The target is a PLAT domain-containing protein from Planctomycetota.

Target sequence: MTKESAICIRLISDSDHFDLGDTLSGEFFVDTEDPGSIRAVEISVLWYTEGKGEEDLDVHFFKRIGNDNGDFVDMRQSQGFSTALPTSPLSYDGVIVKIHWCVRIRVFLKGGRDFSSERSFWLGRVPRGQAVEAQQDCSADDAEQQH

Starting minibinder sequence: SDRERLERIRERVKSAPPEIARDVEHKIATIEEFFGILEASGDEEKRKMLTGNIRVFLDLAEEVLNR

This is the structural model for those sequences.
């Protein structure tokens, strides 16, 4: 029986929302039938854009476990990570562009194969910029009905 | 100021190659959207957060123009 390899990512938080300057802490577990094949693991906390135009991407936190000589990396236990989050850019869900934040884990295997997983999170309290959210803000209890 | 940076970018884009101009114009539109939200907000914390995003996109637009 062959089982698919998987990466389980858990953020240590009550929610997937973080304020600027918060510490993002989490852990991940690599679930594979052949843990002896793991040669390196990369942990990234990054943001990227989605929308018209070219994608922009920047890595805020990066850690590599392993080395270039191909030695076995023991990932049979869960692994932790932690970083202070920046003050910009904040997550944004607009019509023209979206700004996404995520944790990305990439596992490199002997023989040149790799697999990865992402866990998204929201950084900041900036409104999404959608008309729906703007209407919700404008419909506060005291708002006129002539919107 | 951030608005002065934006105006300088608008001027530079007029003479950019079409591929570059198209990308930068999308970034300008994003910056304008952020300014619109910022100007409508009375919450100083929200205004500071949007200023951060504006500056990131100003930097991105300048980077594209400098290629």
């Amino acid at each position: 029986m062959t089982k698919e390899s998987a990466i389980c990512i858990r953020l240590i938080s009550d929610s997937d929302h973080f304020d600027l300057g918060d510490t993002l802490s989490g852990e991940f577990f690599v679930d594979t039938e052949d843990p002896g094949s793991i040669r390196a693991v990369e942990i990234s906390v990054l943001w990227y854009t989605e929308g018209k135009g070219e994608e922009d991407l920047d890595v805020h936190f990066f850690k590599r476990i392993g080395n270039d000589n191909g030695d076995f990396v023991d990932m049979r236990q869960s692994q932790g990570f932690s970083t202070a989050l920046p003050t910009s850019p904040l997550s944004y869900d607009g019509v023209i562009v979206k700004i996404h934040w995520c944790v990305r884990i990439r596992v490199f295997l002997k023989g040149g194969r790799d697999f990865s997983s992402e866990r998204s999170f929201w950084l900041g309290r900036v409104p999404r910029g959608q008309a729906v959210e703007a209407q919700q803000d404008c419909s506060a209890d005291d708002a006129e009905q002539q919107h | 100021s951030d608005r002065e940076r934006l105006e300088r970018i608008r001027e530079r884009v007029k003479s950019a190659p079409p591929e570059i101009a198209r990308d930068v114009e999308h970034k300008i539109a994003t910056i304008e959207e952020f300014f619109g939200i910022l100007e409508a907000s009375g919450d100083e914390e929200k205004r500071k957060m949007l200023t951060g995003n504006i500056r990131v996109f100003l930097d991105l637009a300048e980077e594209v123009l400098n290629r």

All structures and effects described here come from computational predictions of the interface, not from measurements.

The first variant is Phe34Tyr, in the binder's second helix, where the phenylalanine rests against the target's Tyr92. It is predicted to destabilize the complex severely, and no reliable binding pose emerges. Tyrosine adds only a hydroxyl, so this spot may lack either the room or a partner for a polar group.

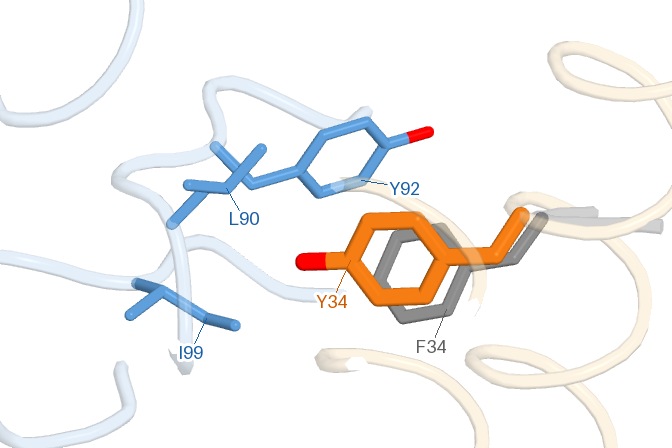
Phe34Tyr near the target's Leu90, Tyr92 and Ile99, with the old side chain in gray, the new one in orange and target residues in blue. In every panel, a dashed line is a polar contact in that particular model; the text counts only contacts that most of the models share.

Asn53Ser shortens a residue in the binder's third helix that touches the target's Pro89 and hydrogen-bonds to the backbone of its Leu90. The mutation is predicted to be strongly deleterious, leaving the binder's placement uncertain. Serine can form hydrogen bonds, but it probably cannot reach this one.

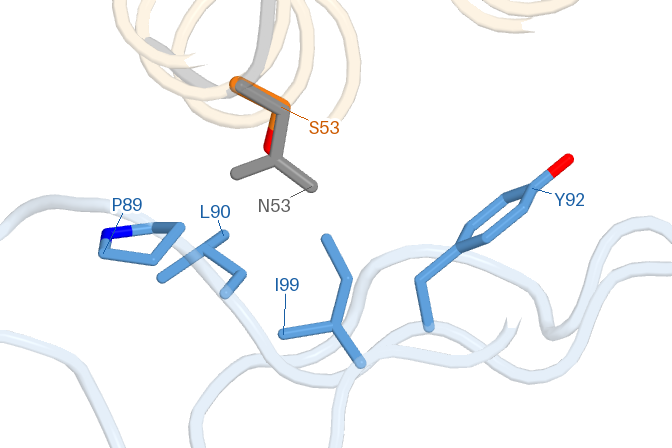
Asn53Ser, overlaid on the earlier pose, with the target's Pro89, Leu90, Tyr92 and Ile99.

Asn53Ala replaces the same hydrogen-bonding side chain with a methyl group. This too is predicted to destabilize the complex greatly, again without a dependable pose. Together, the two variants suggest that the target's loop needs both the length and the amide of asparagine.

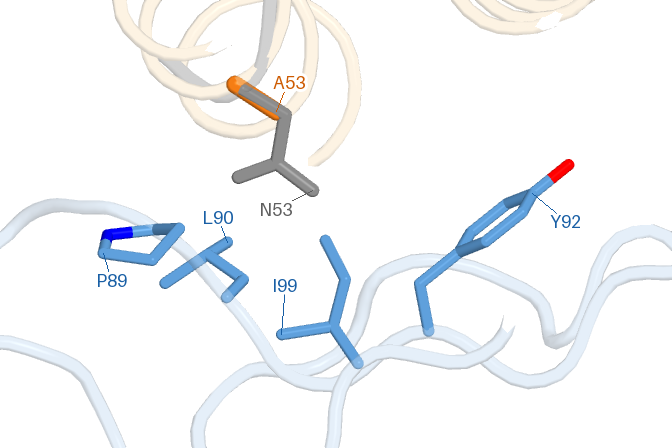
Asn53Ala, overlaid on the earlier pose, with the target's Pro89, Leu90, Tyr92 and Ile99.

Further along the third helix, Leu60Val trims a side chain that leans on the target's Asp56. The predicted effect is highly deleterious. Valine makes no lasting contact with the target, and although a few contacts appear elsewhere, the binder's Glu33 loses its hydrogen bond and packing with the target's Tyr92. Leucine's reach may help keep the binder seated.

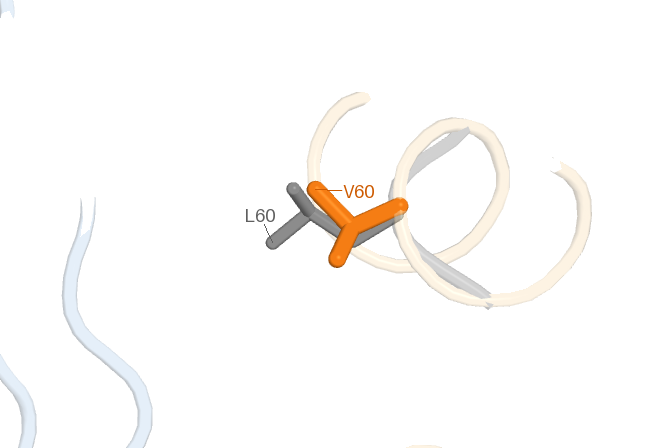
Leu60Val, with the old binder overlaid on the new pose and no target residue close enough to be drawn.

Thr30Ile changes a second-helix residue that sits against the target's Val97. It is predicted to stabilize the complex substantially, and this variant becomes the incumbent, the design on which further mutations are made. Isoleucine keeps the Val97 contact and also reaches the target's Ile96. It retains threonine's branched shape while offering more nonpolar surface, which likely suits these two hydrophobic neighbors enough to outweigh a lost salt bridge between the binder's Glu45 and the target's Arg125.

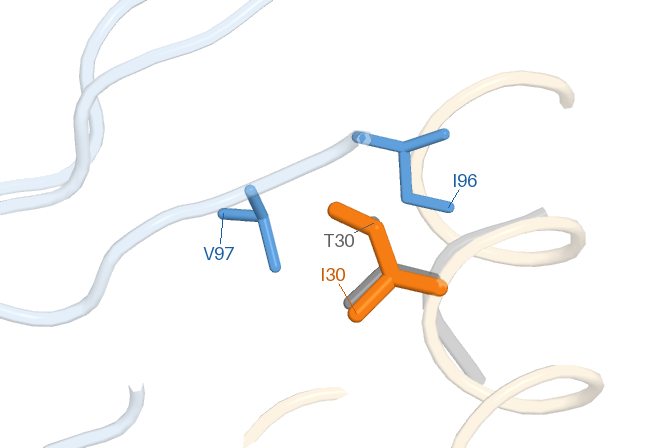
Thr30Ile with the target's Ile96 and Val97.

Val56Lys puts a charge on the third helix, where valine nestles against the target's Trp47, Ser88 and Pro89. The mutation is predicted to be deleterious. Lysine still touches the serine and proline but loses the tryptophan, suggesting that a long, flexible side chain fits this patch less well than a compact one.

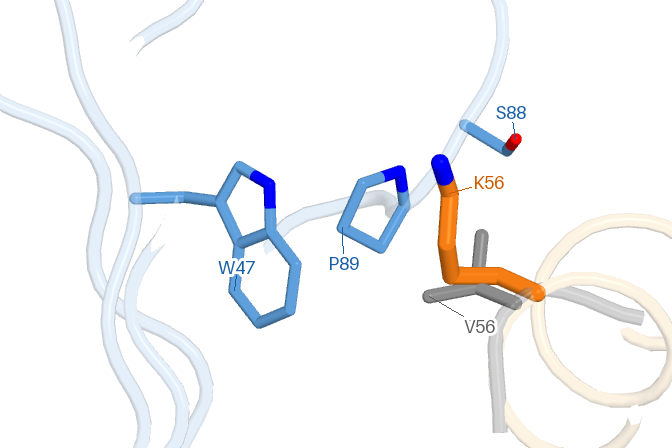
Val56Lys with the target's Trp47, Ser88 and Pro89.

Glu33Lys reverses the charge of a second-helix residue that hydrogen-bonds to the target's Tyr92 and lies against both that ring and Ile96. The complex is predicted to be sharply destabilized. Lysine retains only the Ile96 contact, and the binder shifts, separating its Ile30 from Ile96. Unlike glutamate, lysine cannot accept a hydrogen bond from the tyrosine hydroxyl, which may be what unsettles the pose.

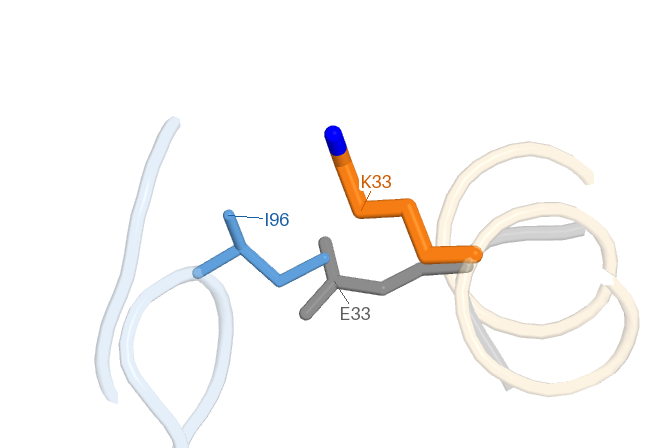
Glu33Lys with the target's Ile96, the old binder overlaid on the new pose.

Phe57Ala removes a third-helix ring that contacts the target's strand residues Thr49 and Ile99. It is predicted to be severely deleterious, and no convincing docked arrangement is found. A methyl group presumably leaves much of that surface uncovered.

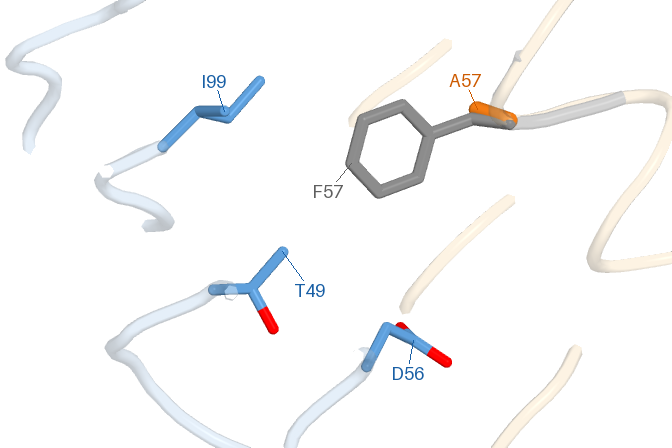
Phe57Ala, overlaid on the earlier pose, with the target's Thr49, Asp56 and Ile99.

Ala29Trp adds bulk to the second helix at a position that only grazes the target's Ile96. This is predicted to destabilize the complex. Tryptophan does reach the target's Lys52, Ile96 and Val97, but the binder moves: its Ile30 leaves Ile96, and its Glu33 no longer hydrogen-bonds to the target's Tyr92. The new contacts seem to come at the expense of better ones.

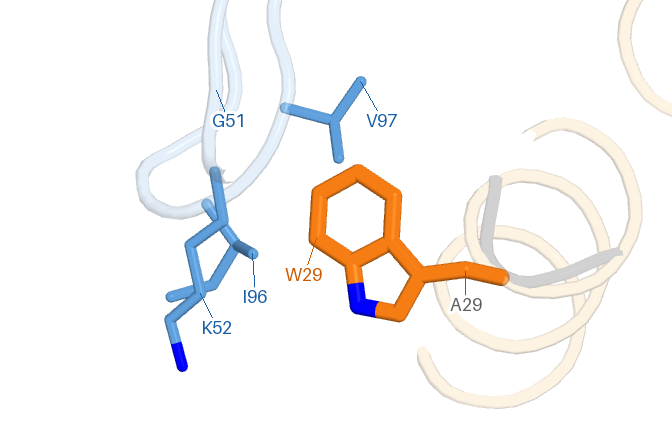
Ala29Trp with the target's Gly51, Lys52, Ile96 and Val97, the old binder overlaid on the new pose.

Lys27His alters the second-helix residue that forms a salt bridge with the target's Asp56. The prediction is that it is deleterious. Histidine touches and hydrogen-bonds to the aspartate, but being mostly uncharged, it is probably a weaker partner. Elsewhere, the binder's Glu45 regains its salt bridge while its Ile30 loses the target's Ile96.

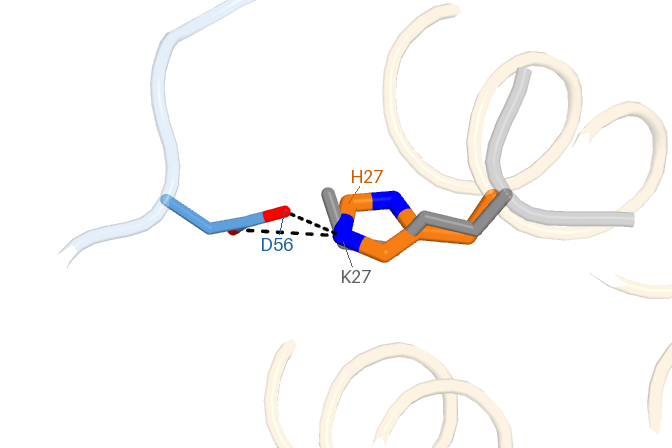
Lys27His with the target's Asp56.

Ile37Leu swaps one isomer for another where the second helix meets the target's Tyr92. The complex is predicted to be destabilized. Leucine touches the same tyrosine, so the contacts offer no explanation, though the position of the branch may matter for fit.

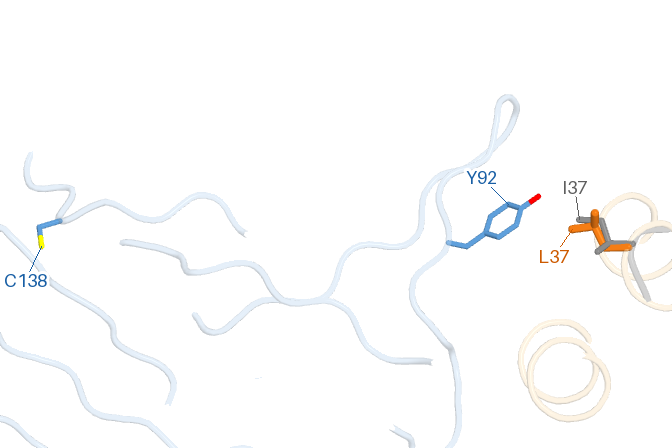
Ile37Leu with the target's Tyr92 and Cys138.

Val56Ile adds one carbon to the binder residue facing the target's Trp47, Ser88 and Pro89. It is predicted to be deleterious, even though all three contacts persist. The cause is not evident from the contacts, but with lysine also disfavored, the site may have little room for anything larger than valine.

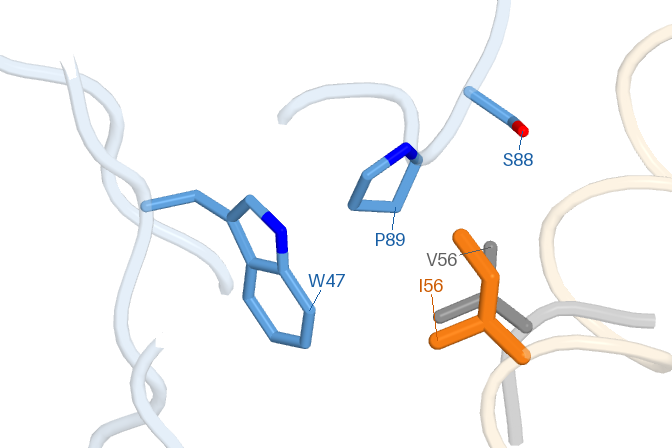
Val56Ile with the target's Trp47, Ser88 and Pro89.

Ile30Leu reshapes the binder side chain that covers the target's Ile96 and Val97. The change is predicted to destabilize the complex. Leucine keeps Val97 but trades Ile96 for the target's Tyr92, and a few new contacts elsewhere do not compensate. Hydrophobicity alone appears insufficient here, as isoleucine's shape seems better placed to reach Ile96.

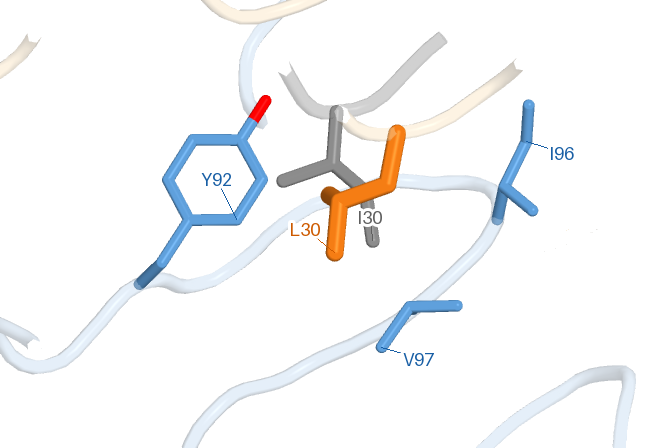
Ile30Leu with the target's Tyr92, Ile96 and Val97.

Phe34Leu puts an aliphatic side chain in place of the binder ring that meets the target's Tyr92. Its predicted effect is strongly deleterious. Leucine still touches Tyr92, and the binder's Glu33 even gains a hydrogen bond to the backbone of the target's Val95, so lost contacts are not the explanation. Given the tyrosine result, this position probably needs a flat ring with no polar substituent.

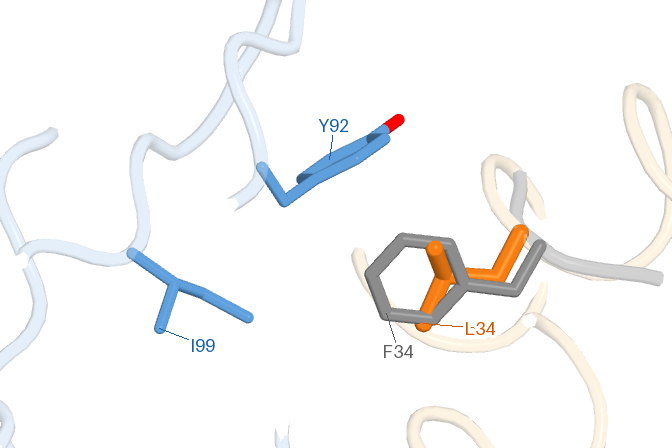
Phe34Leu with the target's Tyr92 and Ile99.

His26Tyr enlarges a second-helix ring that, in the incumbent, lies along the target's Lys52 and Gly53 and hydrogen-bonds to the Lys52 backbone. The mutation is predicted to be beneficial and joins Thr30Ile in the new incumbent. Tyrosine preserves those interactions while adding both packing and a backbone hydrogen bond with the target's Ile96. Its extra length likely lets it bridge two loops of the target.

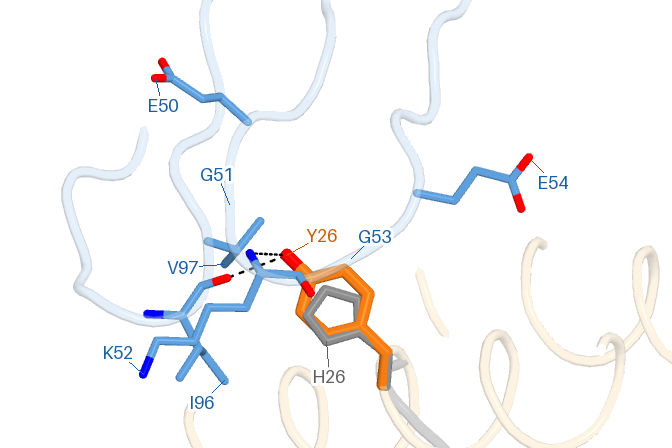
His26Tyr with the target's Lys52, Gly53, Ile96 and neighboring residues.

Ile30Arg brings a long, charged side chain to the binder position against the target's Ile96 and Val97. A large destabilization is predicted, with no trustworthy pose. Arginine is probably too bulky and too polar for this hydrophobic patch.

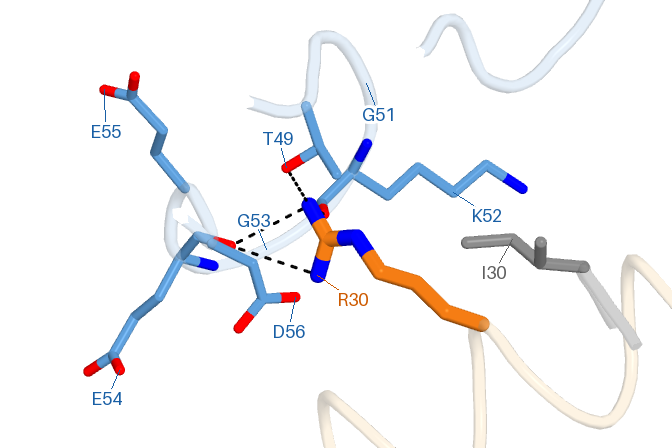
Ile30Arg with the target's Thr49 and the stretch from Gly51 to Asp56.

Phe57Tyr adds a hydroxyl to the binder ring resting on the target's Thr49 and Ile99. It is predicted to be deleterious. Tyrosine merely brushes those two residues and the target's Asp56 and Val97, while the binder's Glu33 stops packing against the target's Tyr92. The hydroxyl may keep the ring from settling, so this site seems to need nonpolar character as well as the size that alanine lacks.

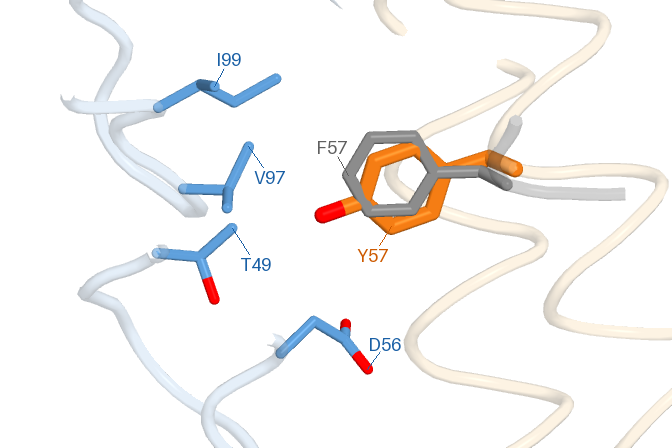
Phe57Tyr with the target's Thr49, Asp56, Val97 and Ile99.

Leu50Met changes a third-helix residue that has only glancing contact with the target's Val126. The mutation is predicted to be neutral and is not carried forward. Methionine finds no consistent partner, although the binder's neighboring Met49 picks up the target's Gly124. The position is probably too peripheral for this conservative swap to matter.

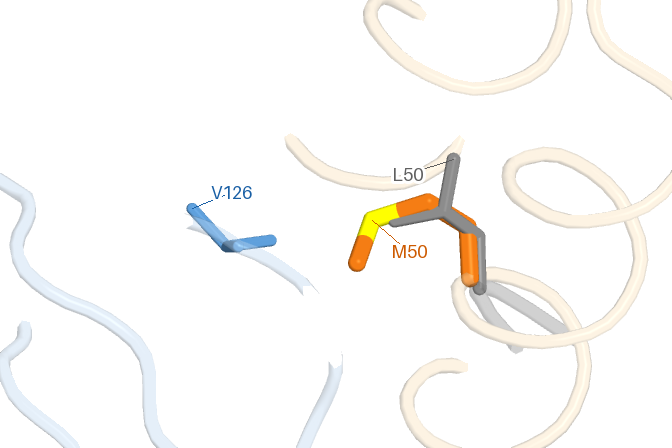
Leu50Met with the target's Val126.

The best design overall carries His26Tyr + Thr30Ile. It is predicted to form a much more stable complex than the starting binder, and its interface is modelled with confidence.

Final sequence: SDRERLERIRERVKSAPPEIARDVEYKIAIIEEFFGILEASGDEEKRKMLTGNIRVFLDLAEEVLNR

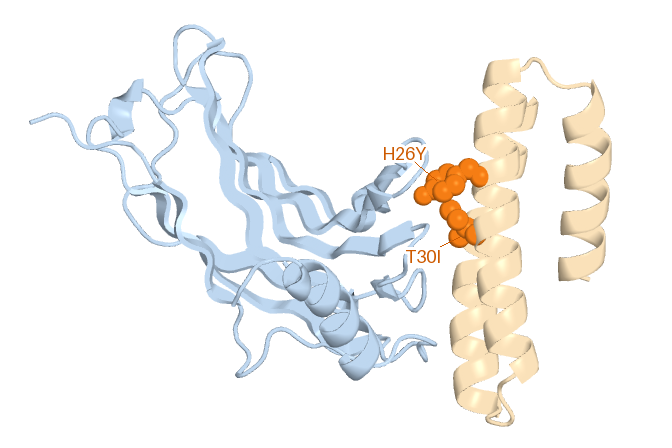
The final complex, with the target in pale blue, the binder in pale orange and the side chains changed by His26Tyr + Thr30Ile as orange spheres.

The predictions favor a binder that engages the target's Ile96 without disturbing the contacts around it. On the second helix, that means isoleucine at position 30 to cover the target's Ile96 and Val97, and tyrosine at 26 to link the backbones of its Lys52 and Ile96. The target's Tyr92 is best served by a hydrogen-bond acceptor at binder position 33, phenylalanine at 34 and isoleucine at 37, while its Asp56 favors a positive charge at 27.

On the third helix, the preferred residues are asparagine at 53 for the target's Leu90 backbone, a compact valine at 56 against its Trp47 and Pro89, phenylalanine at 57 over its Thr49 and Ile99, and a side chain with leucine's reach at 60.

The predictions argue against adding hydroxyls to the two phenylalanines, shortening the side chains at 53, 57 or 60, placing positive charges at 30, 33 or 56, and putting a bulky ring at 29. Even swaps among similar hydrophobic residues are mostly unfavorable, so this target appears to select for shape as much as for chemistry.